Minibinder substitutions against Rhodococcus nitrile hydratase alpha/thiocyanate hydrolase gamma domain-containing protein

Target sequence: MSIRDEFAQEFKKHAMRSWDSRKPAEEQTVCQCGWVGGDLLGHQLNEVSKRFGIVELPEPEKDKWGNPDFSNEHIRLTVYSYSRTQLEVPEYFGVNDGVNSFQLRDLAARCLAAANRAEAQS

Starting binder: SPSKAEKAKLRQQLQELAQQIFKLAADGKAKQKEYAKKGDPDALLALNINGQARHESLFFQILDVADQL

Predicted structure:
Amino acid sequence: MSIRDEFAQEFKKHAMRSWDSRKPAEEQTVCQCGWVGGDLLGHQLNEVSKRFGIVELPEPEKDKWGNPDFSNEHIRLTVYSYSRTQLEVPEYFGVNDGVNSFQLRDLAARCLAAANRAEAQS
Amino acid sequence: SPSKAEKAKLRQQLQELAQQIFKLAADGKAKQKEYAKKGDPDALLALNINGQARHESLFFQILDVADQL
Repeated sequence: MSIRDEFAQEFKKHAMRSWDSRKPAEEQTVCQCGWVGGDLLGHQLNEVSKRFGIVELPEPEKDKWGNPDFSNEHIRLTVYSYSRTQLEVPEYFGVNDGVNSFQLRDLAARCLAAANRAEAQS
Repeated sequence: SPSKAEKAKLRQQLQELAQQIFKLAADGKAKQKEYAKKGDPDALLALNINGQARHESLFFQILDVADQL
């Protein structure tokens, strides 16, 4: 089965099964997968993106030397010239509260963006 | 097979298409909240149907670009 067929199958899995205008907005839509809610578009995008690893890539900030900086409050991730990318993940990250799926996706997106920037500069 | 420069262009196109998908979803979420507050279920239905059609078109455009890599 081609990647195109896999995409089409996943997209159909999260299409609208039914709709009931008489329910509260957050209950009006039933997805083919069994999800119930109001924002089917967001639900579908989320599920397809998770299935195929699609992430929104952040725009970097610049450090005081002009280097692309993808750091957040937890990690340092800065792209320097000539394949020197600094990645620091502190020991505390994830220890007390764990790393939730949003934090994981944010980290993945930052790493991908940094990798693309490093490739473009090499 | 594409050159390094052609691959860079194709990857930029993929990024731009993905940004459009995420923008569409963000705009749709804002409209979903607006129409839900107004109690306008026909607008909510139209938003979901039209949004899914636009997303599906953009995803297949992504696949078309990816096939060239």

All structures and effects on binding described here are computed predictions, not measurements.

1. Glu56Lys leaves the modelled interface about the same. Either side chain, on the binder's second helix, lies against target Phe11, suggesting that the contact uses the carbon stem more than the charge. Binder Asn48 loses its hydrogen bonds to the target backbone at no evident cost. The starting design remains the running best.

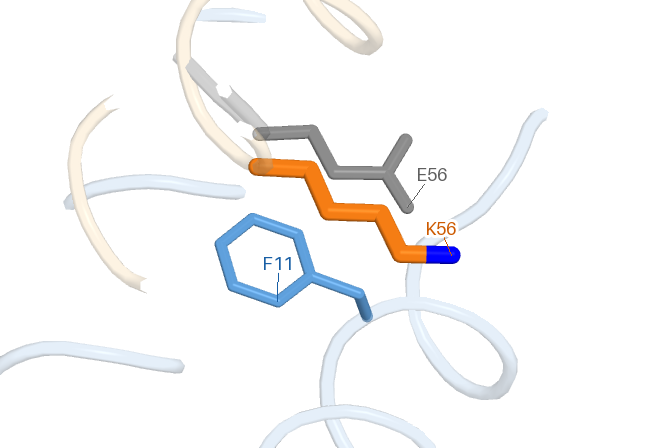
Glu56Lys beside target Phe11, with the old side chain in gray, the new one in orange and target residues in blue. Only one of the repeated predictions is pictured each time, with dashes for its possible hydrogen bonds; the discussion ignores those that don't recur across predictions.

2. With Gln19Tyr/Ala36Pro, the modelled interface deteriorates sharply. The original first-helix residues only graze target Glu59 and Ala25, respectively, and the candidate cannot be placed reliably. Proline may disturb the helix, but its effect cannot be separated from that of the bulky tyrosine.

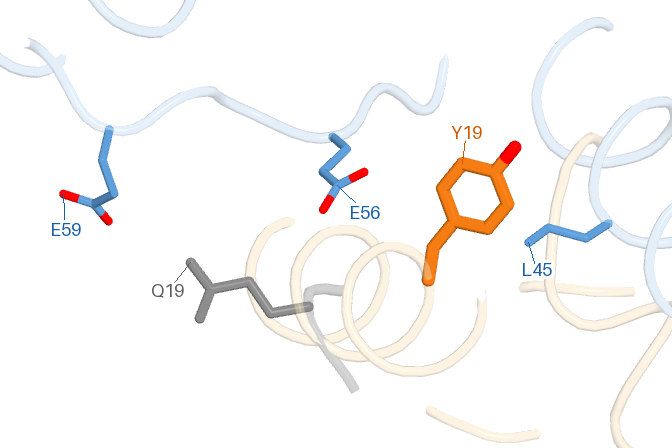
Gln19Tyr laid onto the earlier design's pose, with target Leu45, Glu56 and Glu59.

3. Ile49Leu makes no appreciable difference to the modelled interface. On the second helix, leucine settles against target Met16, which isoleucine only brushes. Binder Ile21 meanwhile loses contact with target Leu45, so the hydrophobic gain and loss may cancel. The substitution is not kept.

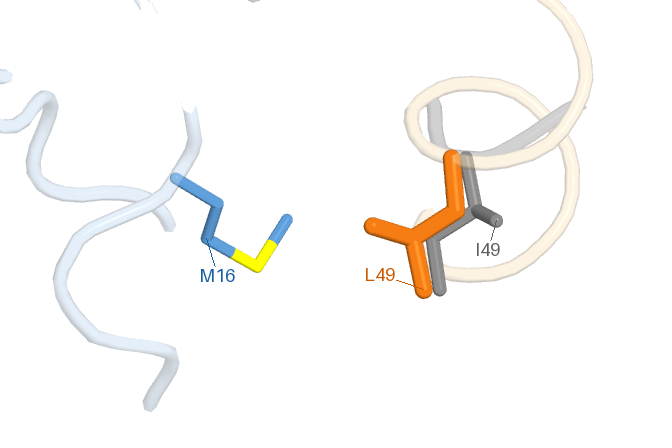
Ile49Leu next to target Met16.

4. Asp42Lys leaves the modelled interface essentially unchanged. Both residues sit on the second helix at the fringe of target Trp19, probably too far out for their charge to matter. A new hydrogen bond from binder Asn48 to the backbone of target Leu41 brings no clear benefit, and Asp42 stays.

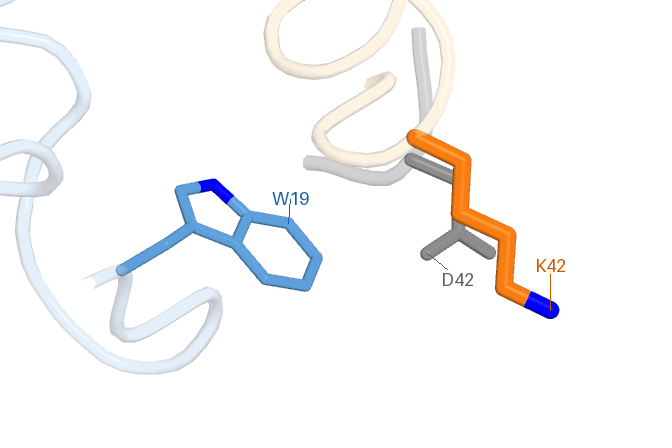
Asp42Lys near target Trp19.

5. Under Phe22Met, the modelled interface deteriorates. The phenylalanine reaches from the first helix across target Leu45, Ile54, Val55 and Glu56, whereas the methionine candidate has no dependable placement. A flexible, unbranched chain may hold this largely hydrophobic patch less firmly.

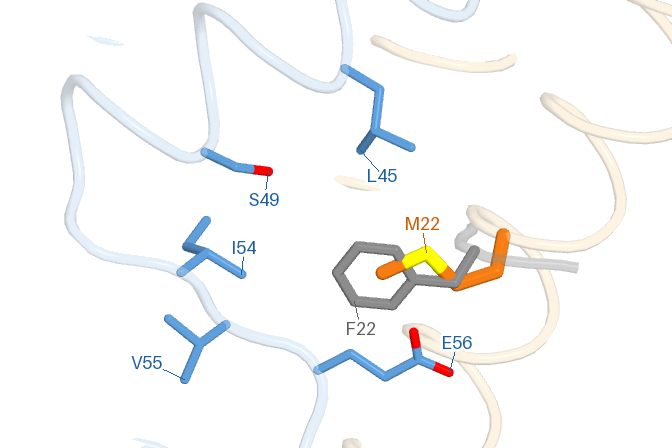
Phe22Met among target Leu45, Ser49, Ile54, Val55 and Glu56.

6. Ile21Thr/Glu56Asp makes the modelled interface deteriorate. In the running best, binder Ile21 rests on target Leu45 and binder Glu56 on target Phe11; the candidate's position on the target is uncertain. Both replacements offer less hydrocarbon to a nonpolar partner, so either could be responsible.

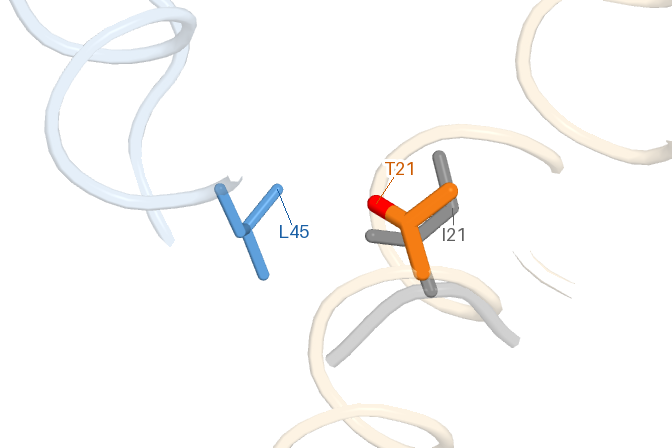
Ile21Thr beside target Leu45.

7. With Gln52His, the modelled interface holds level. From the second helix, glutamine hydrogen-bonds to target Gln44 and the backbone of target His14, and touches target Leu40. Histidine gives up those bonds and leans on target Ala15 and Gln44, so they appear dispensable here. The starting design is still the running best.

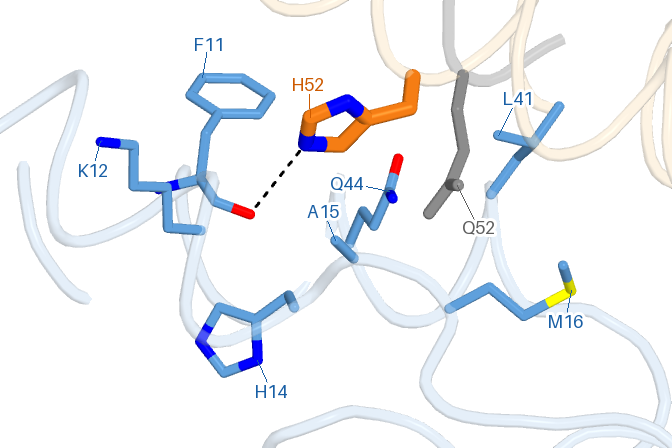
Gln52His with target Phe11, His14, Ala15, Gln44 and neighbouring residues.

8. Leu44Met/Phe60Glu improves the modelled interface greatly. Both lie on the second helix. Leu44 only skims target Ala25 and Gln28, while methionine reaches the ring of target Trp19. Phe60 sits against target Ala8, whereas glutamate forms a salt bridge with target Arg4, adding to the binder's acidic residues there. Binder Gln32 also gains a hydrogen bond to target Asp39. Either substitution could drive the gain, and both enter the new running best.

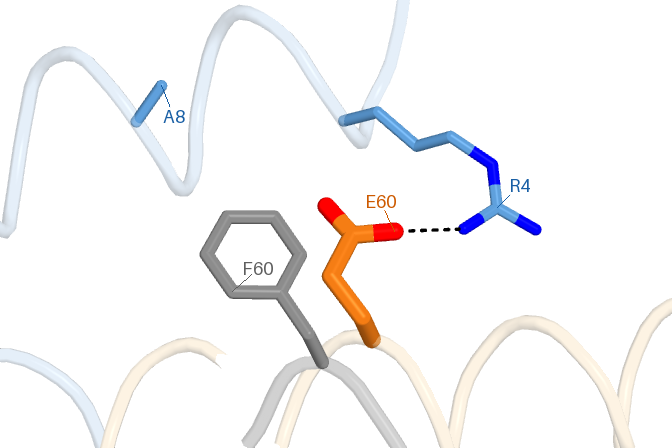
Phe60Glu with target Arg4 and Ala8.

9. With Glu56Leu/Asp64Val, the modelled interface deteriorates. Leucine keeps the contact with target Phe11, but valine, further along the second helix, cannot replace the aspartate's salt bridge to target Arg4. Binder Gln52 also loses its hydrogen bond to target Gln44. The missing charge pair is a plausible cause, though this candidate does not isolate it.

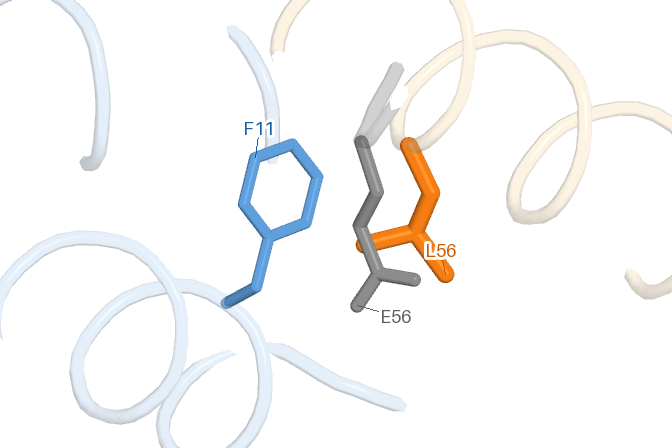
Glu56Leu against target Phe11.

10. Leu24Ile causes the modelled interface to deteriorate. Leucine, on the first helix, makes only glancing contact with target Leu45, and isoleucine has no consistent target partner. Binder Gln32 loses its contacts with target Leu41, and binder Ile21 leaves target Ile54. Branching closer to the backbone may shift how the helix sits.

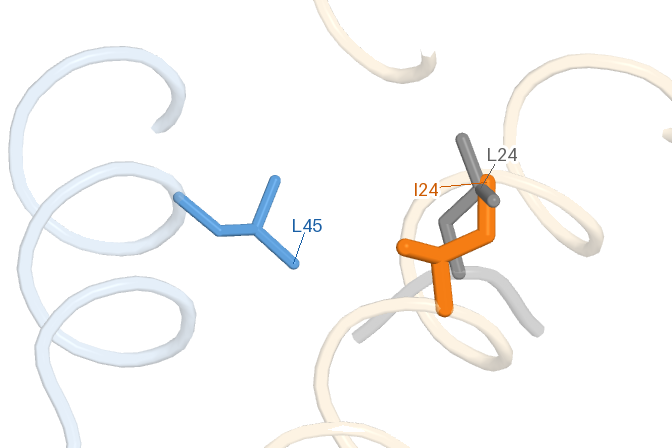
Leu24Ile near target Leu45.

11. Ala25Val/Asp64Tyr makes the modelled interface deteriorate severely. On the first helix, valine meets target Leu41 and Leu45, where alanine hardly reaches Leu45. Tyrosine forfeits the salt bridge to target Arg4, and binder Gln32 parts from target Asp39. Both candidates lacking Asp64 fare poorly, which points to its charge, although crowding by valine could also contribute.

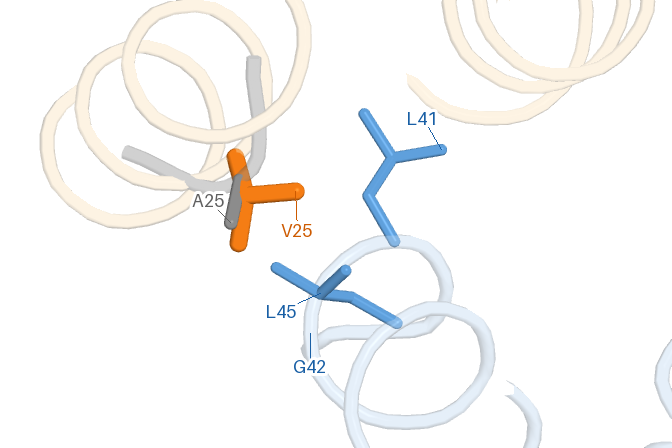
Ala25Val facing target Leu41, Gly42 and Leu45.

12. With Asn48Ala, the modelled interface deteriorates steeply. In the running best this second-helix asparagine lies against target Met16; alanine is only marginally in contact with target Met16, Leu40 and Leu41. Alanine may leave a gap, and it lacks the amide that bonds to the target backbone in the starting design. Earlier candidates lose those bonds without penalty, however, so they are unlikely to be the whole explanation.

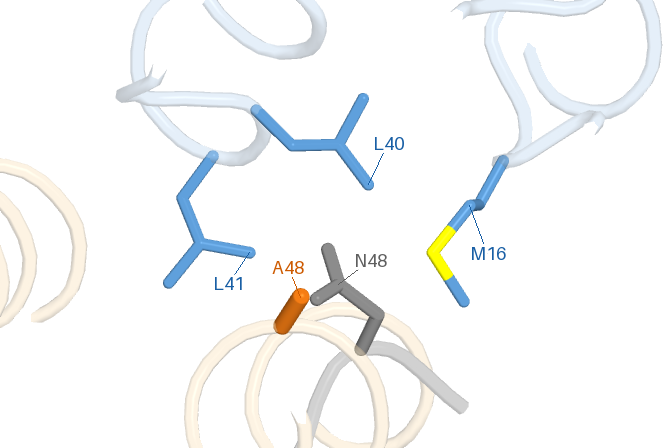
Asn48Ala with target Met16, Leu40 and Leu41.

13. Phe22Ile/His55Met has no clear effect on the modelled interface. Isoleucine keeps contact with target Glu56 but not Val55. On the second helix, methionine covers target Phe11, Leu41 and Leu45 as histidine does, and touches target Gln44 without histidine's hydrogen bond. Neither ring seems essential in this combination, though opposing effects could cancel. The running best is unchanged.

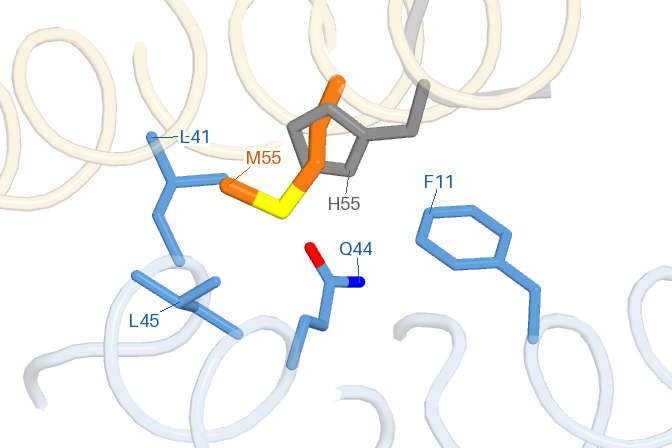
His55Met among target Phe11, Leu41, Gln44 and Leu45.

14. His55Lys makes the modelled interface deteriorate drastically. Histidine sits among target Phe11, Leu41 and Leu45 and hydrogen-bonds to target Gln44, while the lysine candidate yields no trustworthy arrangement. With the binder's present side chains around it, a charged tip may be hard to accommodate in this hydrophobic site.

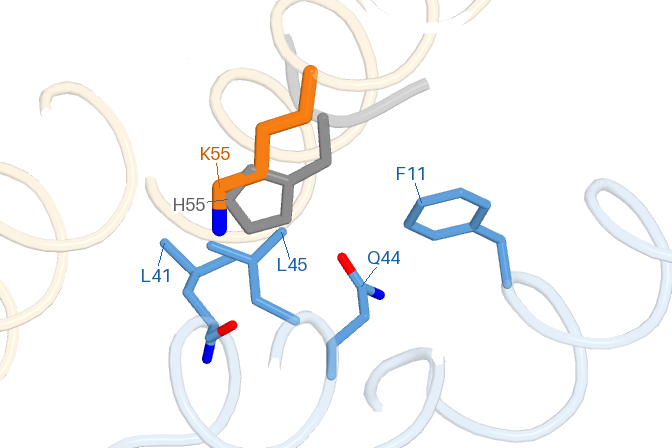
His55Lys laid onto the earlier design's pose, with target Phe11, Leu41, Gln44 and Leu45.

15. Under Lys29Arg/Phe59Tyr, the modelled interface deteriorates. On the first helix, arginine turns lysine's simple contact with target Asp39 into a salt bridge. On the second, tyrosine retains phenylalanine's contacts with target Phe7, Phe11 and Val48 but loses Ile54, and its hydroxyl finds no target partner. Binder Ile21 also leaves target Leu45 and Ile54. These losses may outweigh the salt bridge, but neither substitution can be singled out.

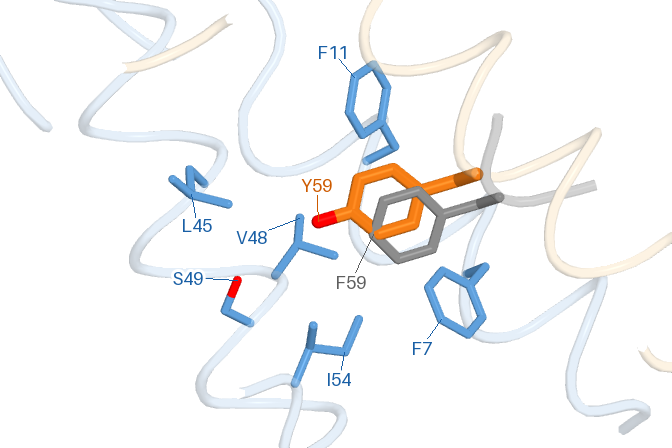
Phe59Tyr with target Phe7, Phe11, Leu45, Val48, Ser49 and Ile54.

16. Leu63Gly improves the modelled interface. Leucine, late in the second helix, presses against target Ile3, Arg4 and Phe7, which glycine scarcely contacts. The lost contacts do not explain a gain, but removing bulk may let the binder reseat, since its Phe22 and Ala25 now meet target Leu45. This candidate becomes the running best.

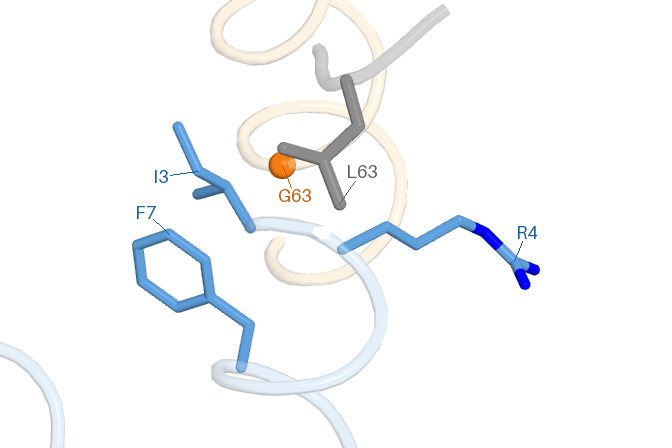
Leu63Gly opposite target Ile3, Arg4 and Phe7.

17. With Ile62Tyr, the modelled interface improves. Isoleucine, next to the new glycine, touches only target Phe7, while the larger tyrosine spans target Phe7 and Ile54, probably covering more of that hydrophobic surface. On the first helix, binder Lys4 gains a hydrogen bond to the backbone of target Ser122, though binder His55 loses its bond to target Gln44. Tyr62 is carried forward.

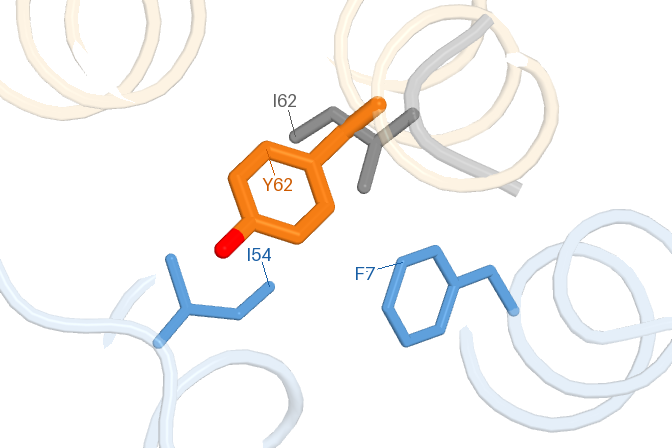
Ile62Tyr with target Phe7 and Ile54.

18. His55Lys/Phe59Tyr improves the modelled interface. Lysine preserves histidine's contacts with target Phe11, Leu41 and Leu45, presumably through its carbon chain. Tyrosine keeps phenylalanine's contacts with target Phe11, Leu45, Val48 and Ile54, adds Phe7, and hydrogen-bonds to target Ser49 and the backbone of Leu45. Both substitutions appear in earlier candidates that fare badly, so they may depend on each other or on the Gly63 and Tyr62 now present in the binder. The pair joins the running best.

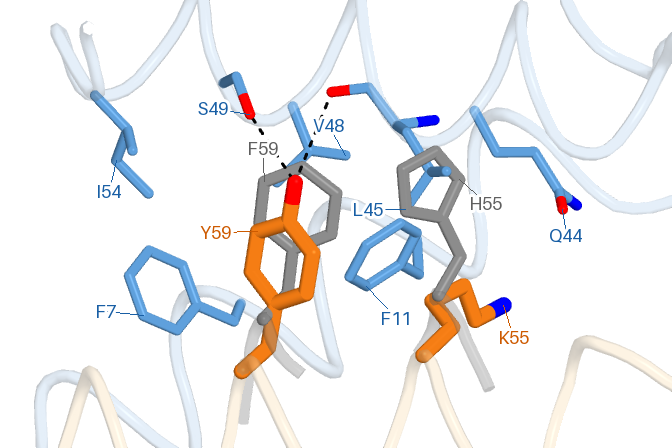
Phe59Tyr and His55Lys with target Phe7, Phe11, Gln44, Leu45, Val48, Ser49 and Ile54.

19. Leu47Ile leaves the modelled interface much as it is. Either second-helix residue only brushes target Leu41, so its branching probably matters little. Binder Gln32 loses a hydrogen bond to the backbone of target Gly38 without apparent consequence, and Leu47 is retained.

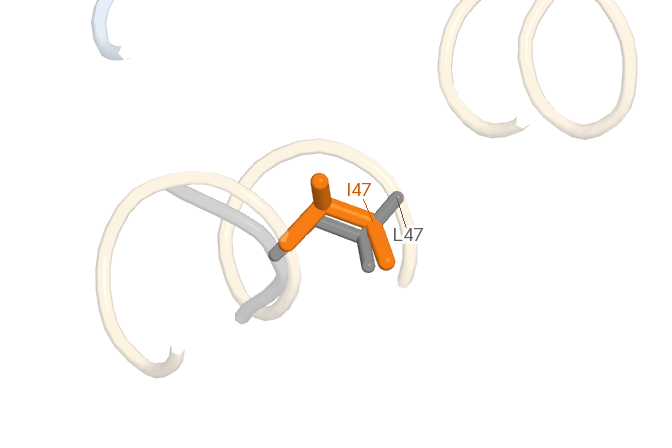
Leu47Ile, with no target residue close enough to be drawn.

The best design overall is candidate 18, which carries Leu44Met/His55Lys/Phe59Tyr/Phe60Glu/Ile62Tyr/Leu63Gly. Its modelled interface is confidently placed and greatly improved over the start.

Final binder: SPSKAEKAKLRQQLQELAQQIFKLAADGKAKQKEYAKKGDPDAMLALNINGQARKESLYEQYGDVADQL

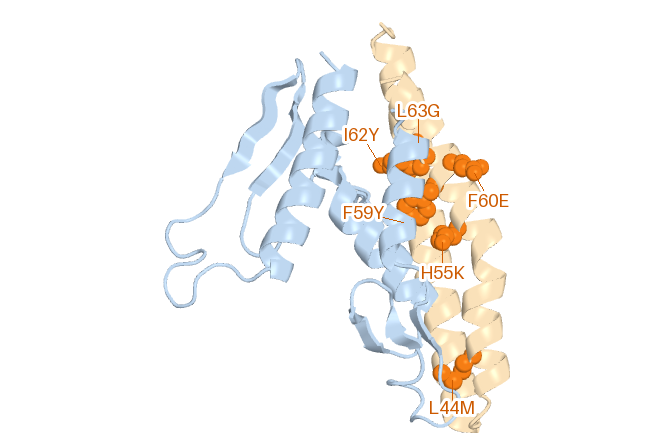
The final complex, with the target in pale blue, the binder in pale orange and side chains that differ from the start as orange spheres.

The predictions favor a binder that covers the target's hydrophobic surface of Phe7, Phe11, Leu41, Leu45, Val48 and Ile54. Binder Phe22, Leu24, Ala25, Lys55, Tyr59 and Tyr62 do this in the final model. Position 62 suits a large aromatic residue with glycine beside it at 63. Lys55 and Tyr59 are favored together in that setting, where the hydroxyl of Tyr59 finds hydrogen-bond partners.

Around this core, the predictions favor asparagine at binder position 48, which ends up bonded to the backbone of target Gly38, Leu40 and Leu41. They also favor acidic residues at binder positions 60 and 64, facing target Arg4, though neither is tested alone. Binder Lys7 and Arg11 supply positive charge for target Glu119 but are never varied. Binder positions 42, 47, 49 and 52 tolerate the alternatives tried.

The substitutions to avoid, by these predictions, are Asn48Ala, Phe22Met, Leu24Ile and His55Lys without its accompanying changes. Replacing Asp64 with an uncharged residue, shortening the side chains at 21 and 56, and introducing Tyr19 with Pro36 also look unfavorable, on evidence from paired substitutions only.